User: The target is a bacterial acyl carrier protein, with the sequence MSSKETIRSFFGPELENNRVENGDSLLMAGIIDSLKMMDLITFLEKEFDVSIGDDELMPENFDSIEAIDAFILEKKAA

The starting design is a 71-residue minibinder: MSLRERAEERVEEQGISDEEAEERAEEYEERLREALAEADDDDEEGLRRAWYLLKEELFYRAALSARRRRR

A model of the two together, with the target as the first chain:
């Protein structure tokens, strides 16, 4: 399963039901709130064996499936 | 150190009570809701503001979660 597919699976069918594409803003689409973001960070750290710093919590890294995927790939390459 | 532990440390440095941290989280949640209601699809400044508010709310709620687990 690709990393994008794995990330989409965390959010579940809500993405398809709301027709959220990989480049769409998760916050503007109503997919992410503070509680979901907290769970997302925990999920990503465990699933991909990475550590996410507070200074990395920014929309360029997390506000779309594409952004999250790119961020994880960069963390794993380092 | 987990997100909750890092958030707890930062809130501890502020010297505020659980009640004050909860009030701040609720304030940021309300401001986030208002910002999202006013943001347009192509409003980059609106998105940036909303993300800041989300992160602040997240921070206080994570700290409260860590503190409550130790009761």

Where does it sit on the target?

Model: On a largely helical surface, where the target's L27, M28, M37, M38 and P59 lie among polar residues such as S34 and D54. The binder's helix 3 supplies W51, L54 and L58, while R6 in helix 1 forms a salt bridge with target D54. All structures and changes in binding here are computed, not measured. Each trial mutates the binder and is compared with the parent sequence, the best design so far.

User: If the L3I+L58P variant were made, would it lose grip on the target?

Model: Yes, its predicted grip loosens sharply. In the parent sequence, L3 rests on target M38, and L58 on target S34, M37 and M38. The variant has no reliable modelled placement. Proline probably disrupts helix 3, though the mutations are not separated.

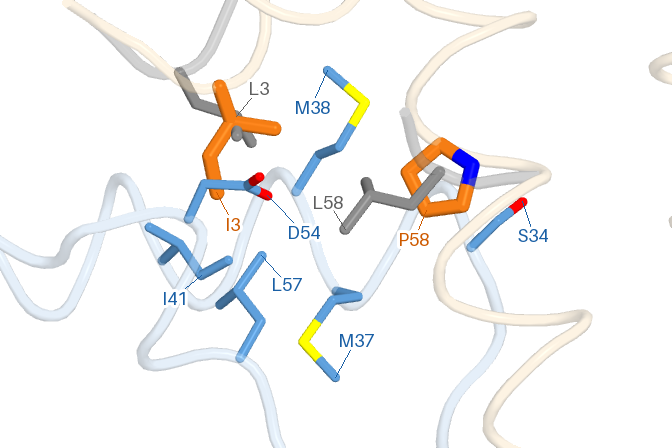
L3I+L58P near target S34, M37 and M38, with old side chains gray, new ones orange and target residues blue. Each close-up shows one of several predicted models, with close polar atoms joined by dashes; only those that persist from model to model count as bonds in the text.

User: Statement: R10Y+L36V would impair recognition of the target. True?

Model: Not true; predicted recognition stays about steady. In helix 1, R10 only grazes target D54, and tyrosine finds no lasting contact. In helix 2, valine keeps the leucine's contact with target L27 and adds M28, so the smaller hydrophobic side chain seems tolerated. The parent sequence stays.

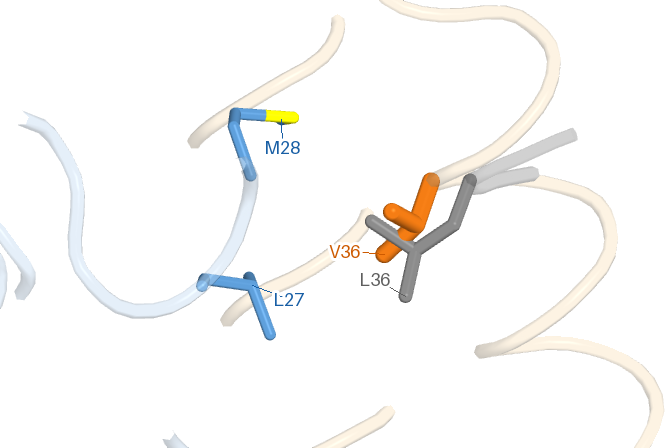
L36V beside target L27 and M28.

User: In terms of binding, is L54I+F59N an improvement or a regression over the parent sequence?

Model: A predicted regression. Both sit in helix 3. Position 54 shifts its packing from target D33 and S34 to L27 and M37, with a backbone hydrogen bond to S34, while position 59 only brushes target D54 either way. Binder W51 loses target L27 and its hydrogen bond to the L57 backbone. Isoleucine's branching may disturb the fit, but neither mutation is isolated.

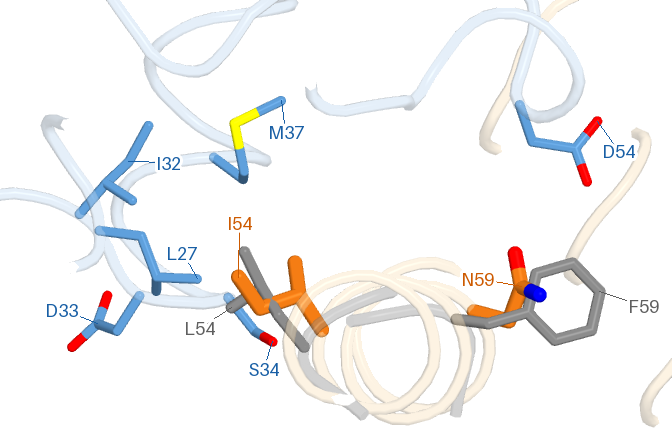
L54I+F59N with target L27, D33, S34, M37 and D54.

User: Does L58R hurt binding?

Model: Yes, it is predicted to hurt. Arginine still lies against target S34, M37 and M38 and adds a salt bridge to D54, but binder R6 loses its own bridge to D54 and its hydrogen bond to the target's I52 backbone. The arginines may compete, and a charge probably suits the methionines less than leucine does.

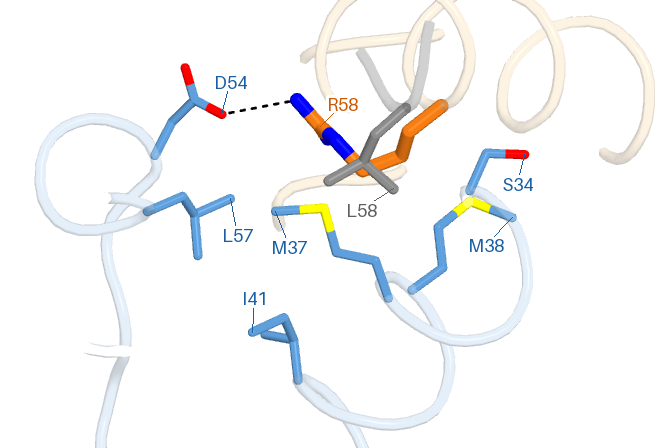
L58R among target S34, M37, M38 and D54.

User: Would K55F+L58K lose grip on the target?

Model: Yes, the predicted loss is large. In the parent sequence, K55 in helix 3 touches target L57 and hydrogen-bonds to the D54 backbone, while L58 covers M37 and M38. The variant yields no dependable pose. Another charge at 58 is a plausible cause, although the phenylalanine may contribute.

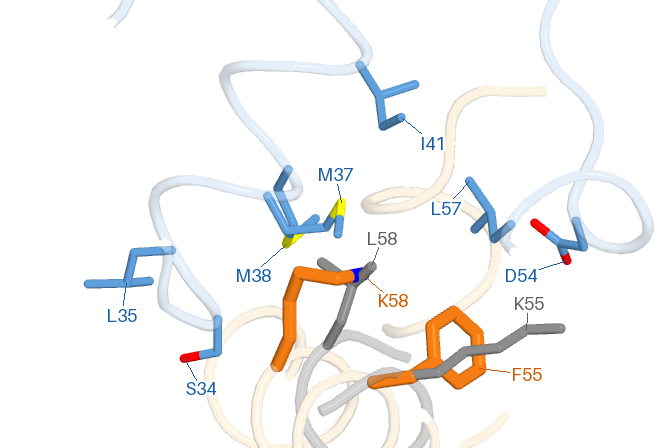
K55F+L58K near target M37, M38, D54 and L57.

User: Statement: A39V+L47F would impair recognition. True?

Model: Not true; recognition is predicted to improve, and this becomes the parent sequence. Loop position 39 touches target M28 before and after. In helix 3, L47 only skims the surface, whereas F47 settles against target L27, M28, P59 and D63. Binder W51 also gains target I32. The ring plausibly fills space that leucine leaves open, though valine may share the credit.

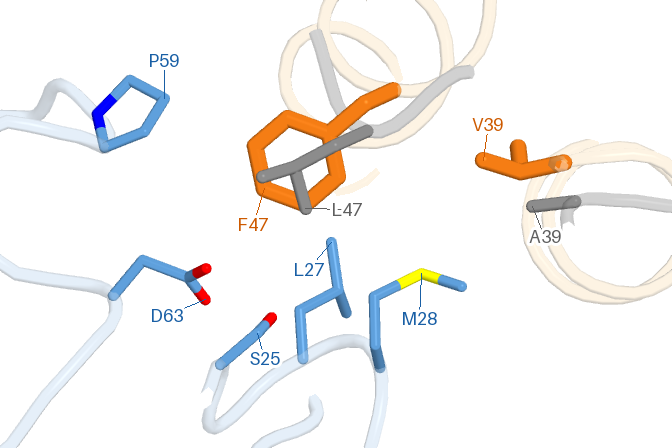
A39V+L47F with target L27, M28, P59 and D63.

User: Is A62G an improvement or a regression for binding?

Model: A regression, by the prediction. The methyl group of A62 in helix 3 rests on target M38, which glycine hardly reaches. Losing that small hydrophobic contact probably matters, and glycine also tends to destabilize helices.

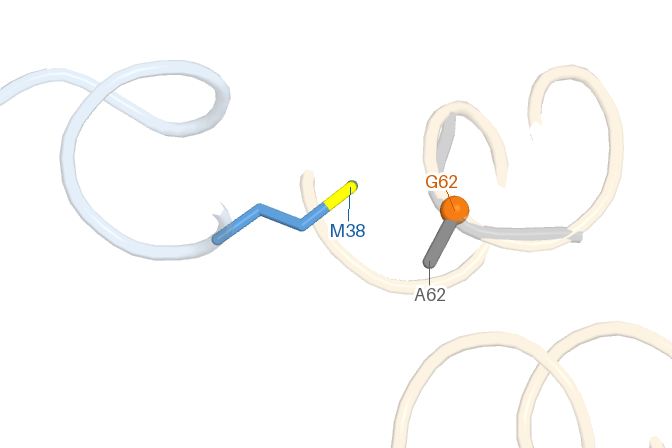
A62G beside target M38.

User: Does R4F hurt binding?

Model: No, it is predicted to help, and it is carried forward. R4 in helix 1 lies against target M38 and, in this parent sequence, hydrogen-bonds to T42. Phenylalanine gives up that bond and keeps M38. An aromatic ring is likely a better partner for methionine than a charged side chain.

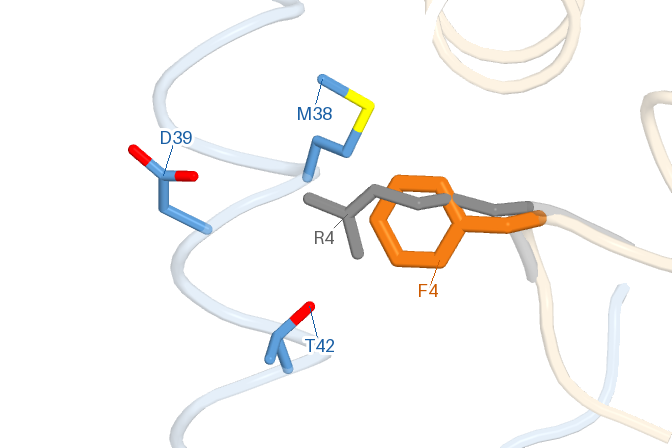
R4F near target M38, D39 and T42.

User: If E26D were made, would the binder lose grip?

Model: No, its predicted grip stays much the same. Neither acid makes lasting contact with the target from this spot in helix 2, and the charge is conserved. The mutation is not kept.

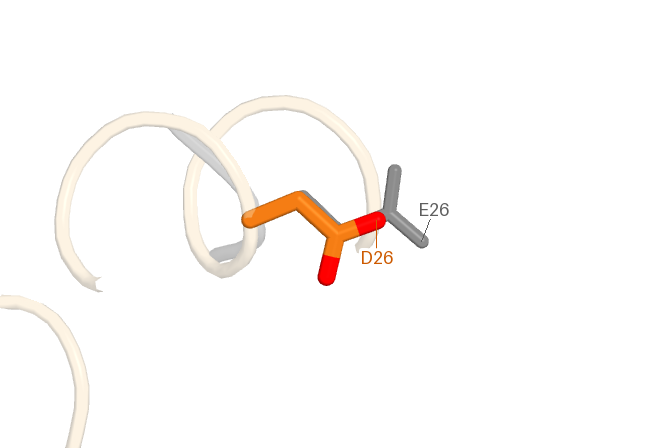
E26D, with no target residue close enough to draw.

User: Statement: F47R would impair recognition. True?

Model: True, predicted recognition is impaired. Of the ring's contacts with target L27, M28, P59 and D63, arginine keeps only M28, and binder W51 loses target I32. No salt bridge to D63 appears. This suggests that the patch wants hydrophobic bulk despite the nearby acid.

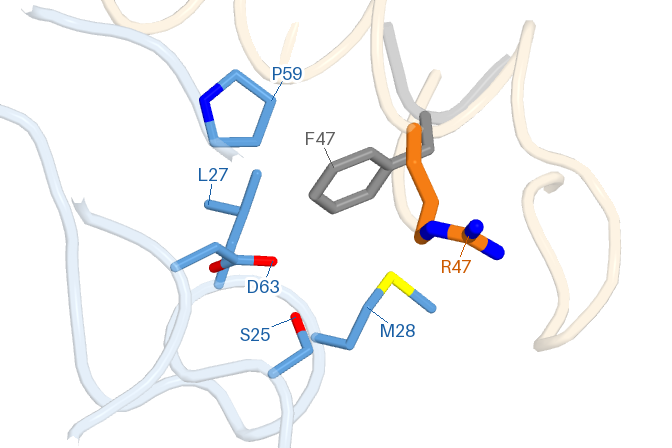
F47R with target L27, M28, P59 and D63.

User: For binding, is R6H+R61L an improvement or a regression?

Model: A predicted regression. Histidine at 6 still touches and hydrogen-bonds to target D54, but lacks arginine's salt bridge and its bond to the I52 backbone. At 61 in helix 3, leucine keeps target L35 and adds M38. The shorter, mostly neutral histidine is the likelier cause, though it is not tried alone.

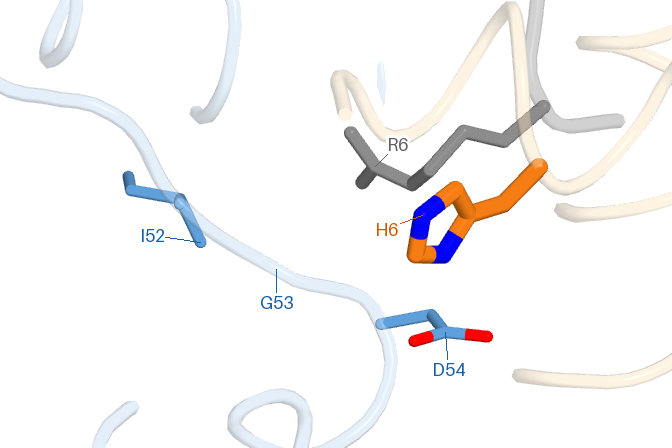
R6H beside target I52, G53 and D54.

User: Does D42G+K55I hurt binding?

Model: No, the prediction is that it helps, making this the new parent sequence. Loop position 42 has no stable target contact before or after. K55 rests on target L57, while isoleucine only grazes M37 and L57. Elsewhere, binder R10 gains a salt bridge to target D54, and binder L54 and L58 gain backbone hydrogen bonds to target S34. The binder may seat itself better, but the mutated residues' own contacts do not explain the gain or divide the credit.

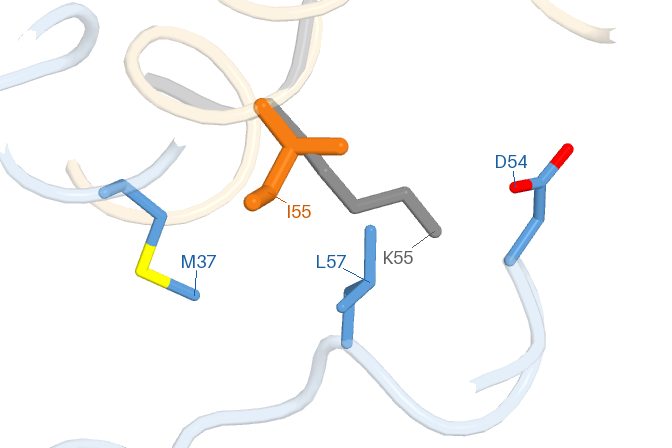
K55I near target M37, D54 and L57.

User: Would an L58A variant lose grip on the target?

Model: Yes, its predicted grip loosens greatly. Alanine touches target S34 and M38, but loses leucine's packing on M37 and the backbone hydrogen bond to S34. Binder R10 also loses its bridge to target D54. Binder I55 moves against M37, evidently without compensating. Position 58 appears to need hydrophobic size as well as a helix-friendly, uncharged residue.

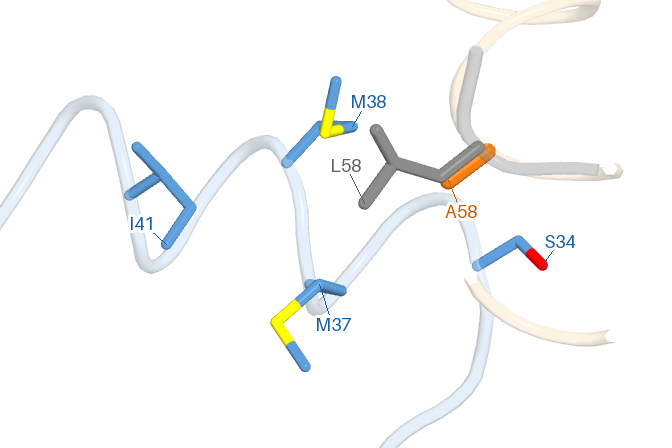
L58A among target S34, M37, M38 and I41.

User: Statement: L54H would impair recognition. True?

Model: True, according to the prediction. Histidine keeps target D33 and reaches L27 and M37, but gives up the packing and backbone hydrogen bond at S34. Binder W51 loses target M37, and binder L3 loses target I41. As with isoleucine, position 54 turns toward L27 and M37 while W51 loses a contact, so leucine's shape may leave the tryptophan better seated.

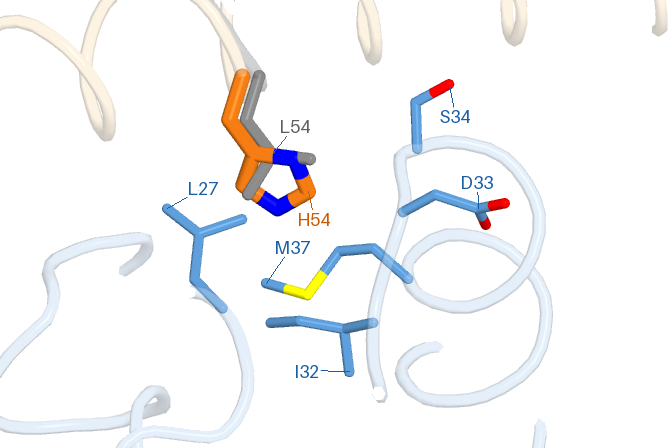
L54H with target L27, D33, S34 and M37.

User: In binding terms, is S65E an improvement or a regression?

Model: Neither; it is predicted to perform on par. Serine and glutamate both lack a steady target contact at this point late in helix 3, so the added charge has little to act on. The parent sequence stays.

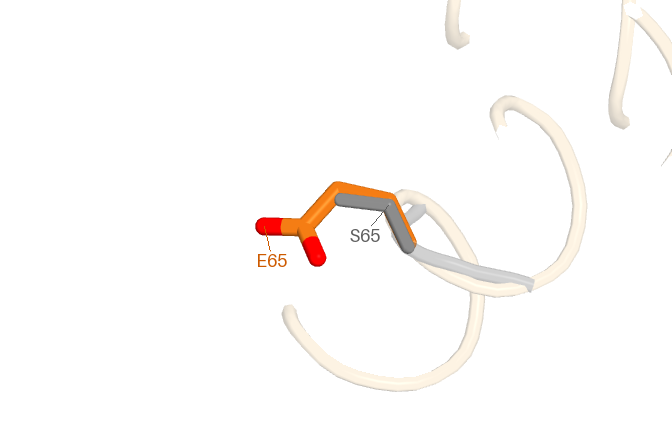
S65E, with no target residue within drawing range.

User: Does E27A+S65E hurt binding?

Model: No, predicted binding is essentially unchanged. Position 27 in helix 2 and position 65 stay off the target before and after. Binder F59 loses its contact with target L57, with no evident cost. Neither mutation is kept.

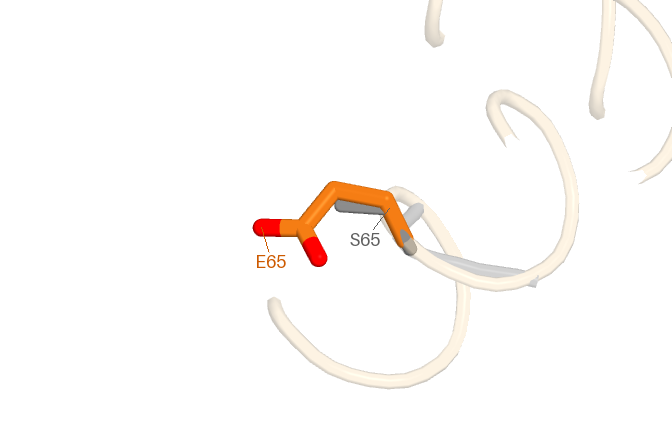
S65E from the E27A+S65E trial, with no target residue near enough to show.

User: If S17D+S65E were made, would it lose grip?

Model: No, the expected grip is about the same. Neither loop position 17 nor position 65 holds a contact with the target, as serine or as an acid, which probably explains the indifference. The parent sequence is retained.

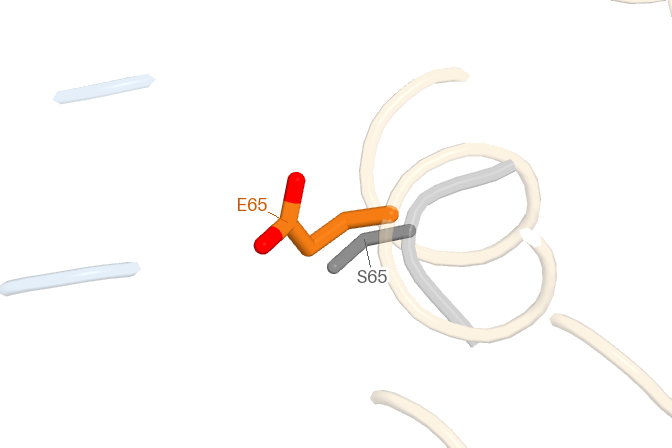
S65E from the S17D+S65E trial, with no target residue close enough to draw.

User: Statement: S2T+S65E would impair recognition. True?

Model: Not true; computed recognition holds steady. Position 2, just before helix 1, has no lasting target contact with either side chain. E65 now brushes target M38 and binder F59 loses target L57, but neither shift seems to matter. These mutations are also left out.

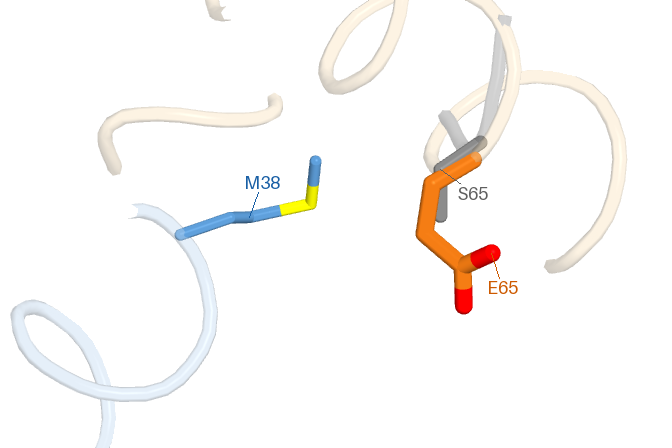
S65E from the S2T+S65E trial, near target M38.

User: Which design is best overall?

Model: The one carrying R4F+A39V+D42G+L47F+K55I, which is predicted to bind far better than the start, with a confidently modelled interface: MSLFERAEERVEEQGISDEEAEERAEEYEERLREALAEVDDGDEEGFRRAWYLLIEELFYRAALSARRRRR

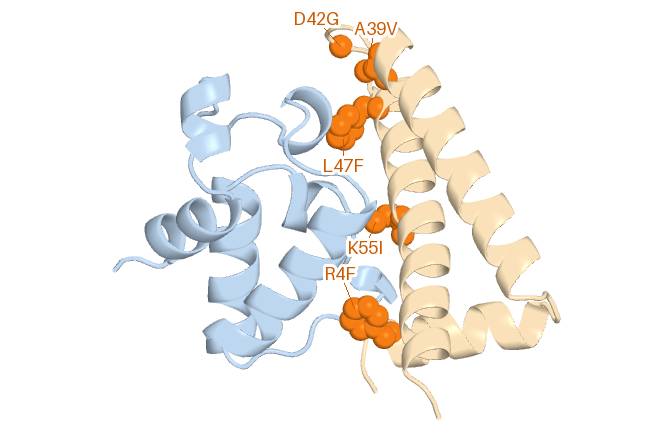
The whole final complex, with the target pale blue, the binder pale orange and side chains that differ from the start as orange spheres.

User: What does this target want from a binder?

Model: The predictions favor hydrophobic coverage of neighboring patches, carried mainly by the binder's helix 3. Around target M37 and M38, they favor leucine at binder position 58, supported by phenylalanine at 4 and alanine at 62. Around target L27, M28 and P59, they favor phenylalanine at 47. Binder W51 spans the middle, from target L27 and M37 to F62, although no trial tests a replacement.

At the polar edges, the favored design has leucine at 54 against target D33 and S34, and a hydrogen bond from its E57 to S34. Its R6 and R10 pair with target D54, and its R48 with target E60. Of these arginines, R6 has the most support, though only from trials with other changes in play.

The predictions argue against proline, positive charge or a small side chain at binder position 58, arginine at 47, histidine at 54 and glycine at 62. The substitutions tried at 2, 17, 26, 27 and 65, away from the main interface, make little predicted difference.